Target, an RNA-binding protein: MRDVPIRDEVIRLGQLLKYSGLVDSGTEAKHVLTEGLVQVNGEPESRRGRQLRAGDVVALKGDDEPVRITPCPT

Starting antibody Fv, with heavy (HC) and light (LC) chains each numbered sequentially: VH: QVQLVQSGAEVKKPGASVKVSCKASGYSFINSRIHWVRQAPGQGLEWMGYILVYKDTAKYNEKFRGKATMTSDTSASTAYMELSSLRSDDTAVYYCARISAKYSGLHYWGQGTTVTVSS VL: DIVMTQSPSTLSASVGDRVTITCKASQDVDDFLAWYQQKPGKAPKLLISDATSLVSGVPSRFSGSGSGTEFTLTISSLQPDDFATYFCQQYLSVPFTFGQGTKLEIK

The predicted pose of the binder on its target:
Amino acid sequence: MRDVPIRDEVIRLGQLLKYSGLVDSGTEAKHVLTEGLVQVNGEPESRRGRQLRAGDVVALKGDDEPVRITPCPT
Amino acid sequence: QVQLVQSGAEVKKPGASVKVSCKASGYSFINSRIHWVRQAPGQGLEWMGYILVYKDTAKYNEKFRGKATMTSDTSASTAYMELSSLRSDDTAVYYCARISAKYSGLHYWGQGTTVTVSS
Amino acid sequence: DIVMTQSPSTLSASVGDRVTITCKASQDVDDFLAWYQQKPGKAPKLLISDATSLVSGVPSRFSGSGSGTEFTLTISSLQPDDFATYFCQQYLSVPFTFGQGTKLEIK
Repeated sequence: MRDVPIRDEVIRLGQLLKYSGLVDSGTEAKHVLTEGLVQVNGEPESRRGRQLRAGDVVALKGDDEPVRITPCPT
Repeated sequence: QVQLVQSGAEVKKPGASVKVSCKASGYSFINSRIHWVRQAPGQGLEWMGYILVYKDTAKYNEKFRGKATMTSDTSASTAYMELSSLRSDDTAVYYCARISAKYSGLHYWGQGTTVTVSS
Repeated sequence: DIVMTQSPSTLSASVGDRVTITCKASQDVDDFLAWYQQKPGKAPKLLISDATSLVSGVPSRFSGSGSGTEFTLTISSLQPDDFATYFCQQYLSVPFTFGQGTKLEIK
């Protein structure tokens, strides 16, 4: 489990995939979402605009390290 | 705040190499993808590639494969780009940059490092 | 590589003018497009992300529109601080190419 701190209350799933390094491009982000390779809190998610908050866990099939969104200390 | 501070200007002769550093301050260097962008004098911006820190892997614009080598040192919170076999047309300002959690465009930029290659 | 073509290359305008800069992509880039402002001797500054999202702290006179292959950056009422060079960039696929730039000059 790799912690990814964010400063805002929310981050969109498509942005989280790029920001956390799970994908490297817009093409890859679209692909993994449309192919059902992304889970949020253990459930499939295909919406690039899905809003995520601290405590949410994102997993990519074929990647062995999920990411957990954490609050950024102020 | 997130801040990227680059190493100072360099003057090199053709055939030499140069290593530009980009020191990050702020949270999350391990989660960073540090992009490198060049700008030749009077020219536009050219994307060179990035280093993904947590996997220690780089992806290059094929134009710069073999010319540029992108690495990182997590203990120093620093990304590096080495340019080899310098030619006069490698003269440019080199920027490091990264995205933010909110924006996919390159939100944070270093101040730039001028590399001058002259005989 | 996806080629990003900006027009015009140079634009002369007066304070208070409405200006429009266009960026055309050689392939559909969806909304994976950013706009930057650059002043001489300075790093680029991100203005617009994902084609239309105004970056926090950027004046509201800046707006972005378009998707797919055709994009515009609009400044609704030009201010003295806005004279600079503007770049678009696609980040759908590697290499993440920039447009050649548009220089906005005082008339």

All structures and binding outcomes described here were computed, not measured.

## Step 1: LC L92Y and V94L

Per the model, LC L92Y with V94L probably boosted affinity, and this variant became the incumbent. In CDR-L3, Y92 kept the backbone hydrogen bonds to target G26 and T27 and added one to S25, though it stopped packing against G26. L94 grazed target D24, where the shorter valine had made no steady contact. Either substitution could have supplied the gain.

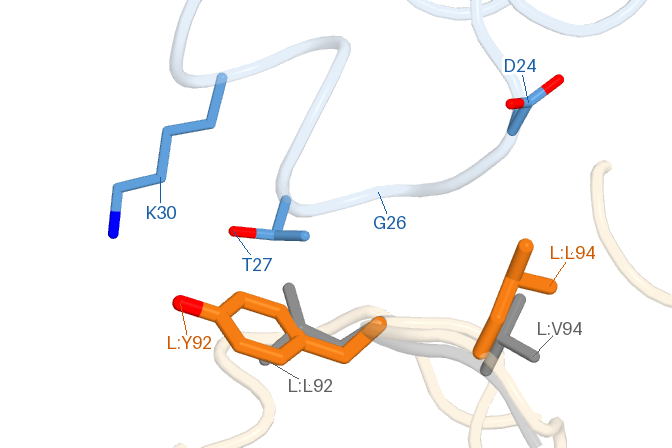
LC L92Y and V94L (old side chains gray, new orange) with target D24, G26, T27 and K30 (blue). Throughout, dashed lines are the polar contacts of just the one model drawn; a bond that most other predictions lack is treated as absent in the text.

## Step 2: LC F32Y and Y92L

On this prediction, LC F32Y with Y92L would make binding weaker. In CDR-L1, Y32 hydrogen-bonded to target R48, against which phenylalanine had packed. Restoring L92 cost the backbone bond to target S25, and HC K55 lost its salt bridge to target D63. These losses may have outweighed the new contacts, and the incumbent stayed.

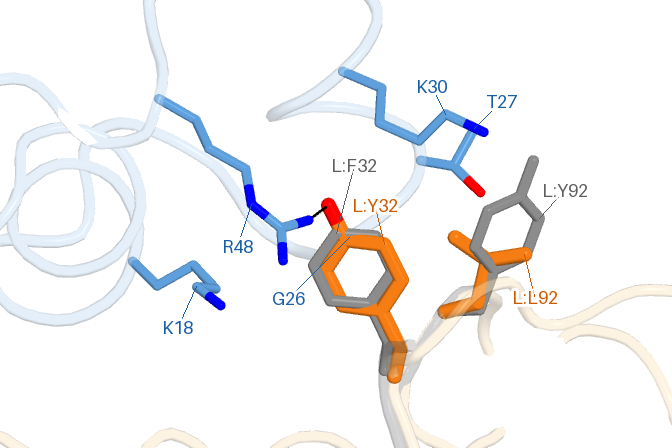
LC F32Y and Y92L with target G26, T27, K30 and R48.

## Step 3: HC N31G and LC F32Y

Against the incumbent, HC N31G with LC F32Y was predicted to bind more weakly. In CDR-H1, N31 had hydrogen-bonded to target R2 and the D3 backbone while packing against V4. Glycine, lacking a side chain, gave up this hold on the target strand. LC Y32 again bonded to target R48, apparently without compensating.

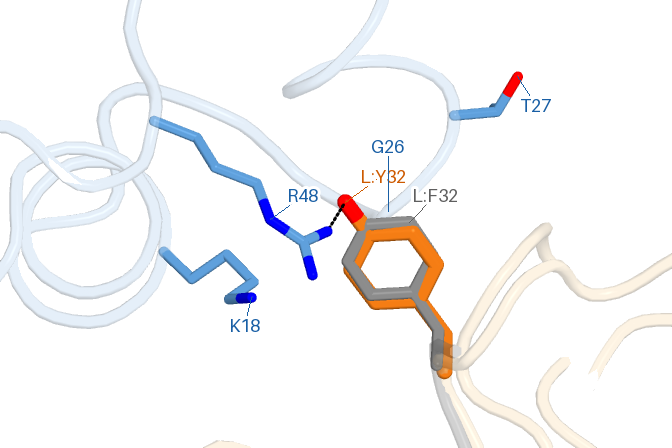
LC F32Y with target K18, G26, T27 and R48.

## Step 4: LC Y92G and F96I

Per the model, LC Y92G with F96I probably raised affinity, and both were carried forward. G92 still hydrogen-bonded to target S25 and T27 through its backbone, suggesting that this position needed no side chain. I96 lost the packing against target S25. No new contact explained the gain, although glycine's flexibility may have helped CDR-L3 settle.

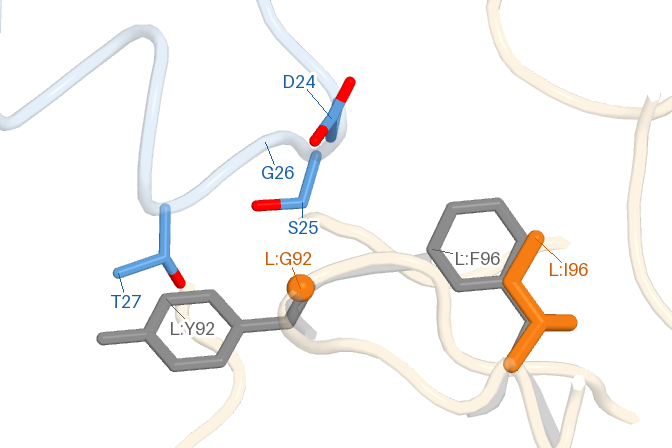
LC Y92G and F96I with target D24, S25, G26 and T27.

## Step 5: HC R98L and LC Y91K

On this prediction, HC R98L with LC Y91K would weaken binding. Leucine could not replace the hydrogen bond from R98, in CDR-H3, to target Y19, and HC S104 lost its bonds to target Q15 and K18. LC K91 preserved the backbone bond to target G26, so the contacts pointed to a loosened CDR-H3.

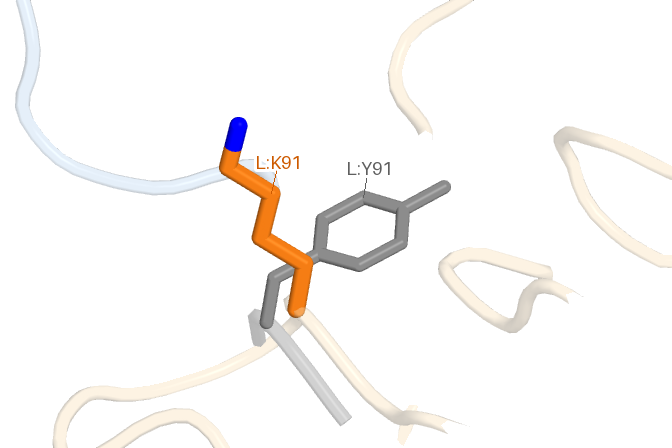
LC Y91K, with no target residue near enough to draw.

## Step 6: HC Y54R and I99F

Compared with the incumbent, HC Y54R with I99F was far weaker in predicted binding. Y54, in CDR-H2, had hydrogen-bonded to target R2 and lain against R2 and G21, while HC I99 had rested on target K18 and Y19. The variant could not be placed reliably, so charge repulsion and crowding remained conjectures.

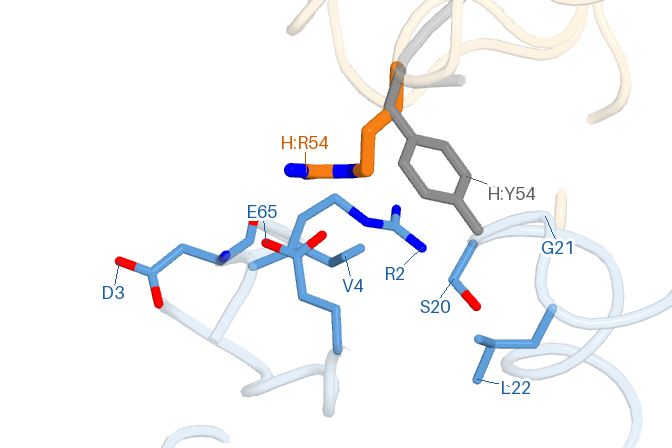
HC Y54R laid onto the incumbent's pose, with target R2, S20 and G21.

## Step 7: HC Y103H and LC F32Y

Per the model, HC Y103H with LC F32Y probably lowered affinity sharply. H103 kept the backbone bond to target Q15, Y32 bonded to target G26 and R48, and HC K102 gained a salt bridge to target D8. The contacts therefore did not account for the decline.

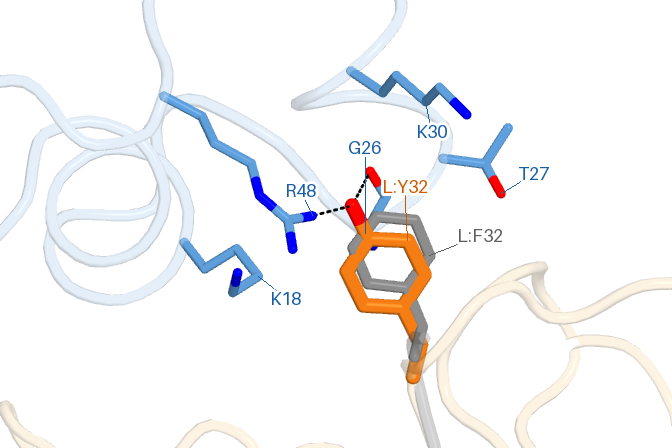
LC F32Y with target G26, K30 and R48.

## Step 8: HC I99L and LC F32Y

On this prediction, HC I99L with LC F32Y would make binding much weaker. Isoleucine had packed against K18 and Y19 on a target helix, whereas leucine only brushed them, suggesting that the position of the branch mattered. Y32 again bonded to target G26 and R48, but having appeared only in losing pairs, it might also have been costly.

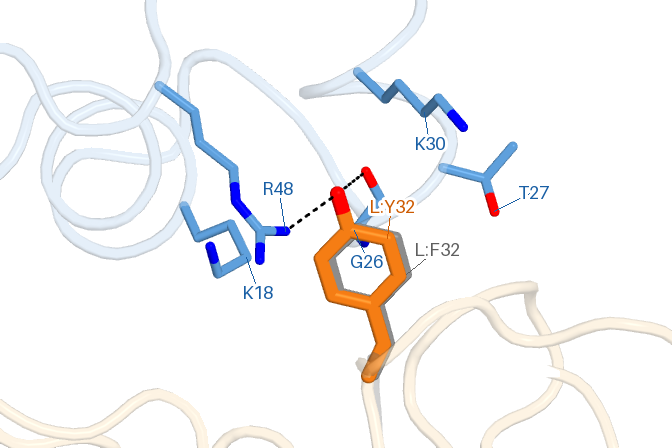
LC F32Y with target K18, G26, T27, K30 and R48.

## Step 9: HC A101W and LC L94K

Relative to the incumbent, HC A101W with LC L94K had far lower computed affinity. Tryptophan kept alanine's contact with target Y19 and reached R7 and D8, while lysine added a salt bridge to target D24. These additions did not explain the loss. Accommodating a large ring or partly burying a charge may have cost more than it returned.

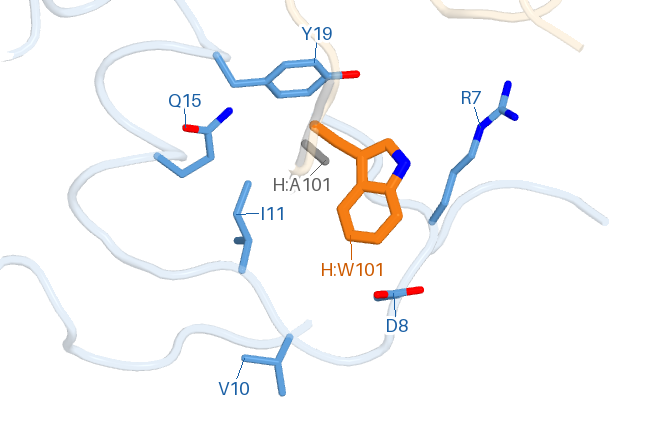
HC A101W with target R7, D8, Q15 and Y19.

## Step 10: HC R33G and Y54E

Per the model, HC R33G with Y54E probably reduced affinity. Glycine removed a CDR-H1 salt bridge to target D24 and a hydrogen bond to the V23 backbone. E54 still touched target R2 but, despite its opposite charge, formed no salt bridge, and it lost tyrosine's hydrogen bond and G21 contact. Either change could have been responsible.

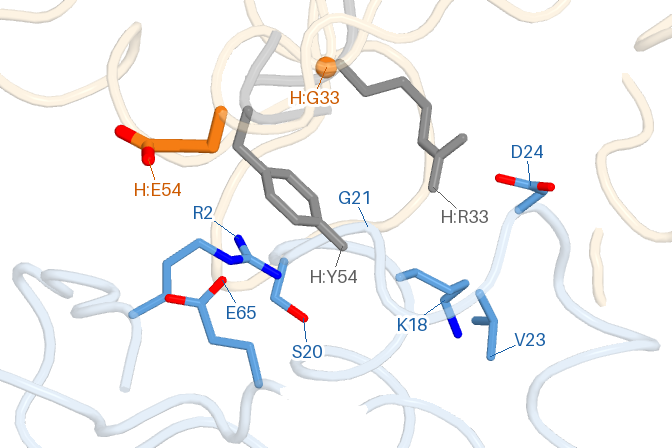
HC R33G and Y54E with target R2, G21, V23 and D24.

## Step 11: HC Y54L and LC S93E

On this prediction, HC Y54L with LC S93E would loosen binding. Leucine packed against target R2 but neither hydrogen-bonded to it nor reached G21. E93, like the serine before it, merely skimmed target S25 and T27, making the missing tyrosine the more visible explanation.

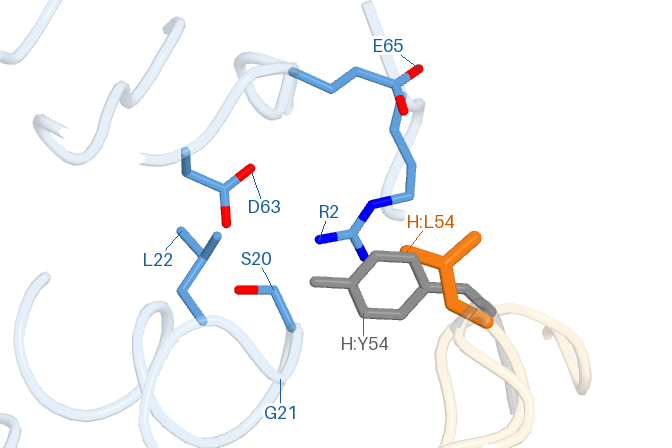
HC Y54L with target R2, S20 and G21.

## Step 12: HC Y54D and LC D30Y

Against the incumbent, HC Y54D with LC D30Y was predicted to bind far more weakly. The pair removed both the ring that lay against target R2 and the carboxylate that paired with target K30. No dependable pose emerged, so the new contacts were unknown.

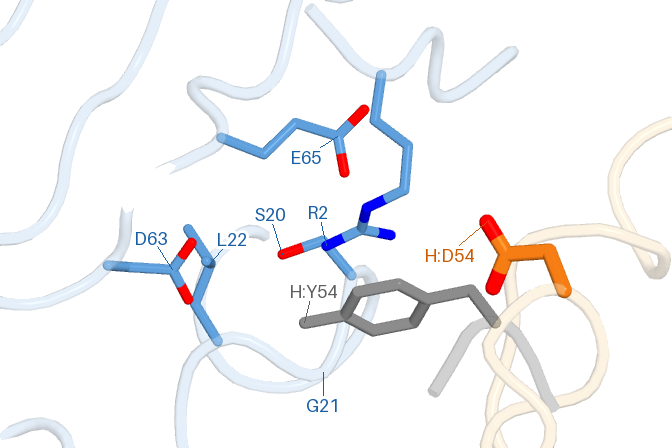
HC Y54D with target R2, G21, D63 and E65.

## Step 13: HC R33V and LC I96F

Per the model, HC R33V with LC I96F probably increased affinity, and this variant became the incumbent. F96 recovered its packing against target S25. V33 gave up arginine's bonds to target V23 and D24 and only grazed K18, Y19 and G21, while HC Y54 lost its contact with target G21. The salt bridge thus appeared dispensable here, though neither substitution could be credited alone.

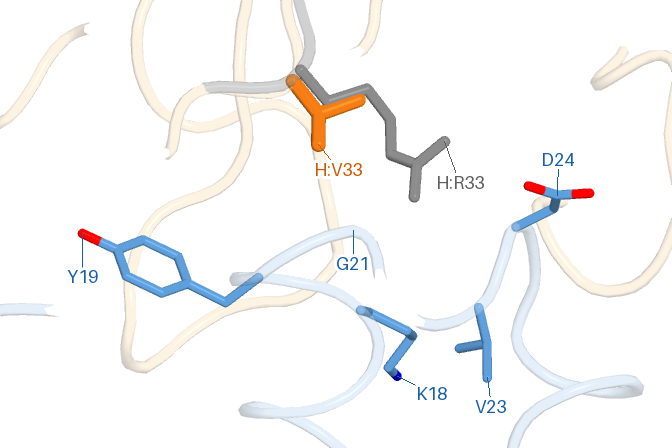
HC R33V with target K18, Y19, G21, V23 and D24.

## Step 14: HC S28T and LC G92L

On this prediction, HC S28T with LC G92L would weaken binding greatly. T28 packed against target P5 as serine had. L92 gained contact with target G26 but lost the backbone bond to S25, and HC Y50 lost its hydrogen bond to target D24. The added bulk may have shifted the fit around this target loop.

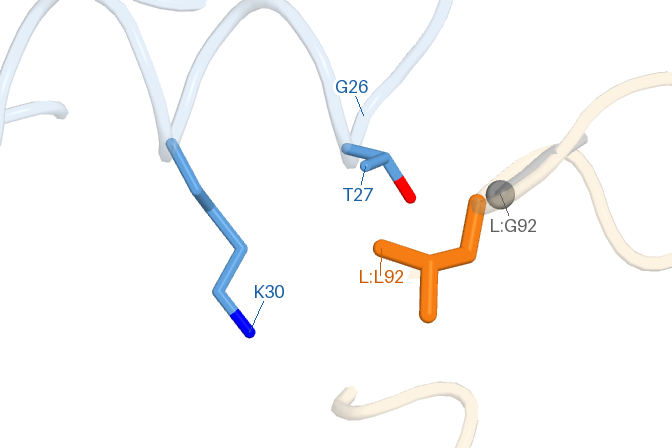
LC G92L with target G26, T27 and K30.

## Step 15: HC Y54I and S100T

Compared with the incumbent, HC Y54I with S100T had much lower modelled affinity. I54 still packed against target R2, and T100 kept the backbone bond to target Q15. However, HC N31 lost its bond to target R2 and HC S28 left target P5, suggesting an indirect disturbance along that strand.

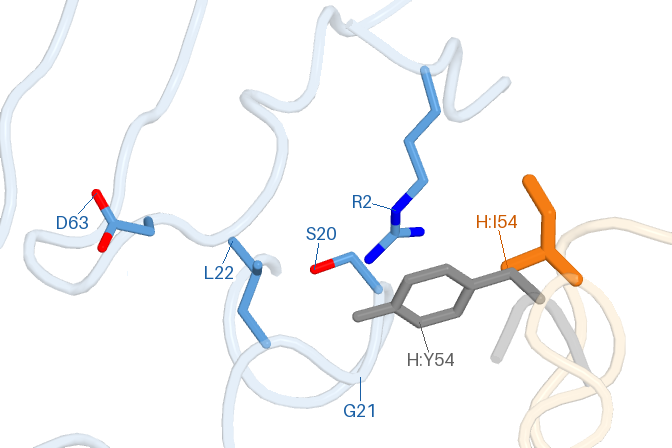
HC Y54I with target R2, S20 and G21.

## Step 16: HC Y54E and LC G92Q

Per the model, HC Y54E with LC G92Q probably cut affinity severely. E54 sat near target E65, where like charges could repel, and Q92 lost the backbone bond to target S25. The hydrogen bonds from HC N31 to target R2 and from HC Y50 to target D24 also disappeared, so both sites may have contributed.

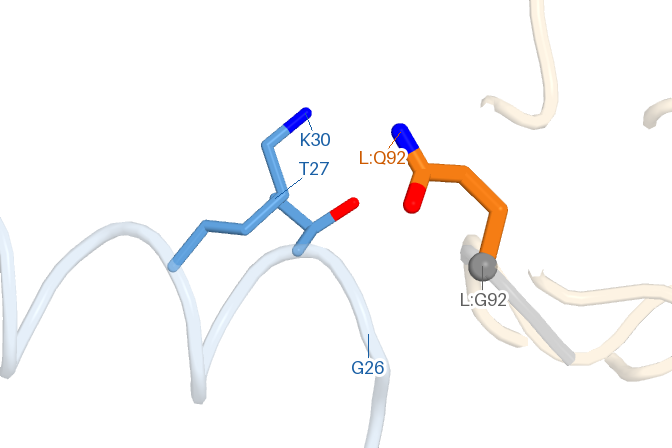
LC G92Q with target G26, T27 and K30.

## What the predictions favored

The best design came from step 13 and differed from the start by HC R33V, LC L92G and LC V94L. It was predicted to bind far better than the start, with moderate confidence in its interface.

Final sequence: VH: QVQLVQSGAEVKKPGASVKVSCKASGYSFINSVIHWVRQAPGQGLEWMGYILVYKDTAKYNEKFRGKATMTSDTSASTAYMELSSLRSDDTAVYYCARISAKYSGLHYWGQGTTVTVSS VL: DIVMTQSPSTLSASVGDRVTITCKASQDVDDFLAWYQQKPGKAPKLLISDATSLVSGVPSRFSGSGSGTEFTLTISSLQPDDFATYFCQQYGSLPFTFGQGTKLEIK

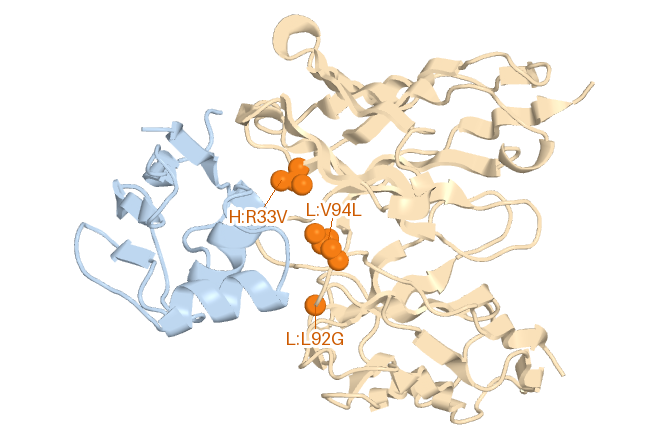
The final complex, with target pale blue, binder pale orange and side chains that differ from the start as orange spheres.

Because substitutions came in pairs, preferences at single positions remained inferences. Along the target strand from R2 to P5, the predictions favored small, polar HC S28 and N31 and aromatic HC Y54. The target helix bearing Q15, K18 and Y19 suited branched, hydrophobic HC I99, small A101, and hydrogen bonds from R98, S104 and the CDR-H3 backbone.

Target D24 was met by a hydrogen bond from HC Y50, a positive charge at HC K59 and packing from LC L94. Target S25 to T27 suited backbone bonds from LC Y91 and G92, with the ring of LC F96 alongside, although isoleucine there also appeared in an improved variant. Acidic LC D30 and D31 complemented target K30 and R48.

The predictions disfavored every variant that replaced HC Y54 or I99, introduced LC F32Y, or put a side chain back on LC G92, as well as the pairing of bulk at HC 101 with positive charge at LC 94. Preserving the close fit and existing backbone bonds generally fared better than adding contacts.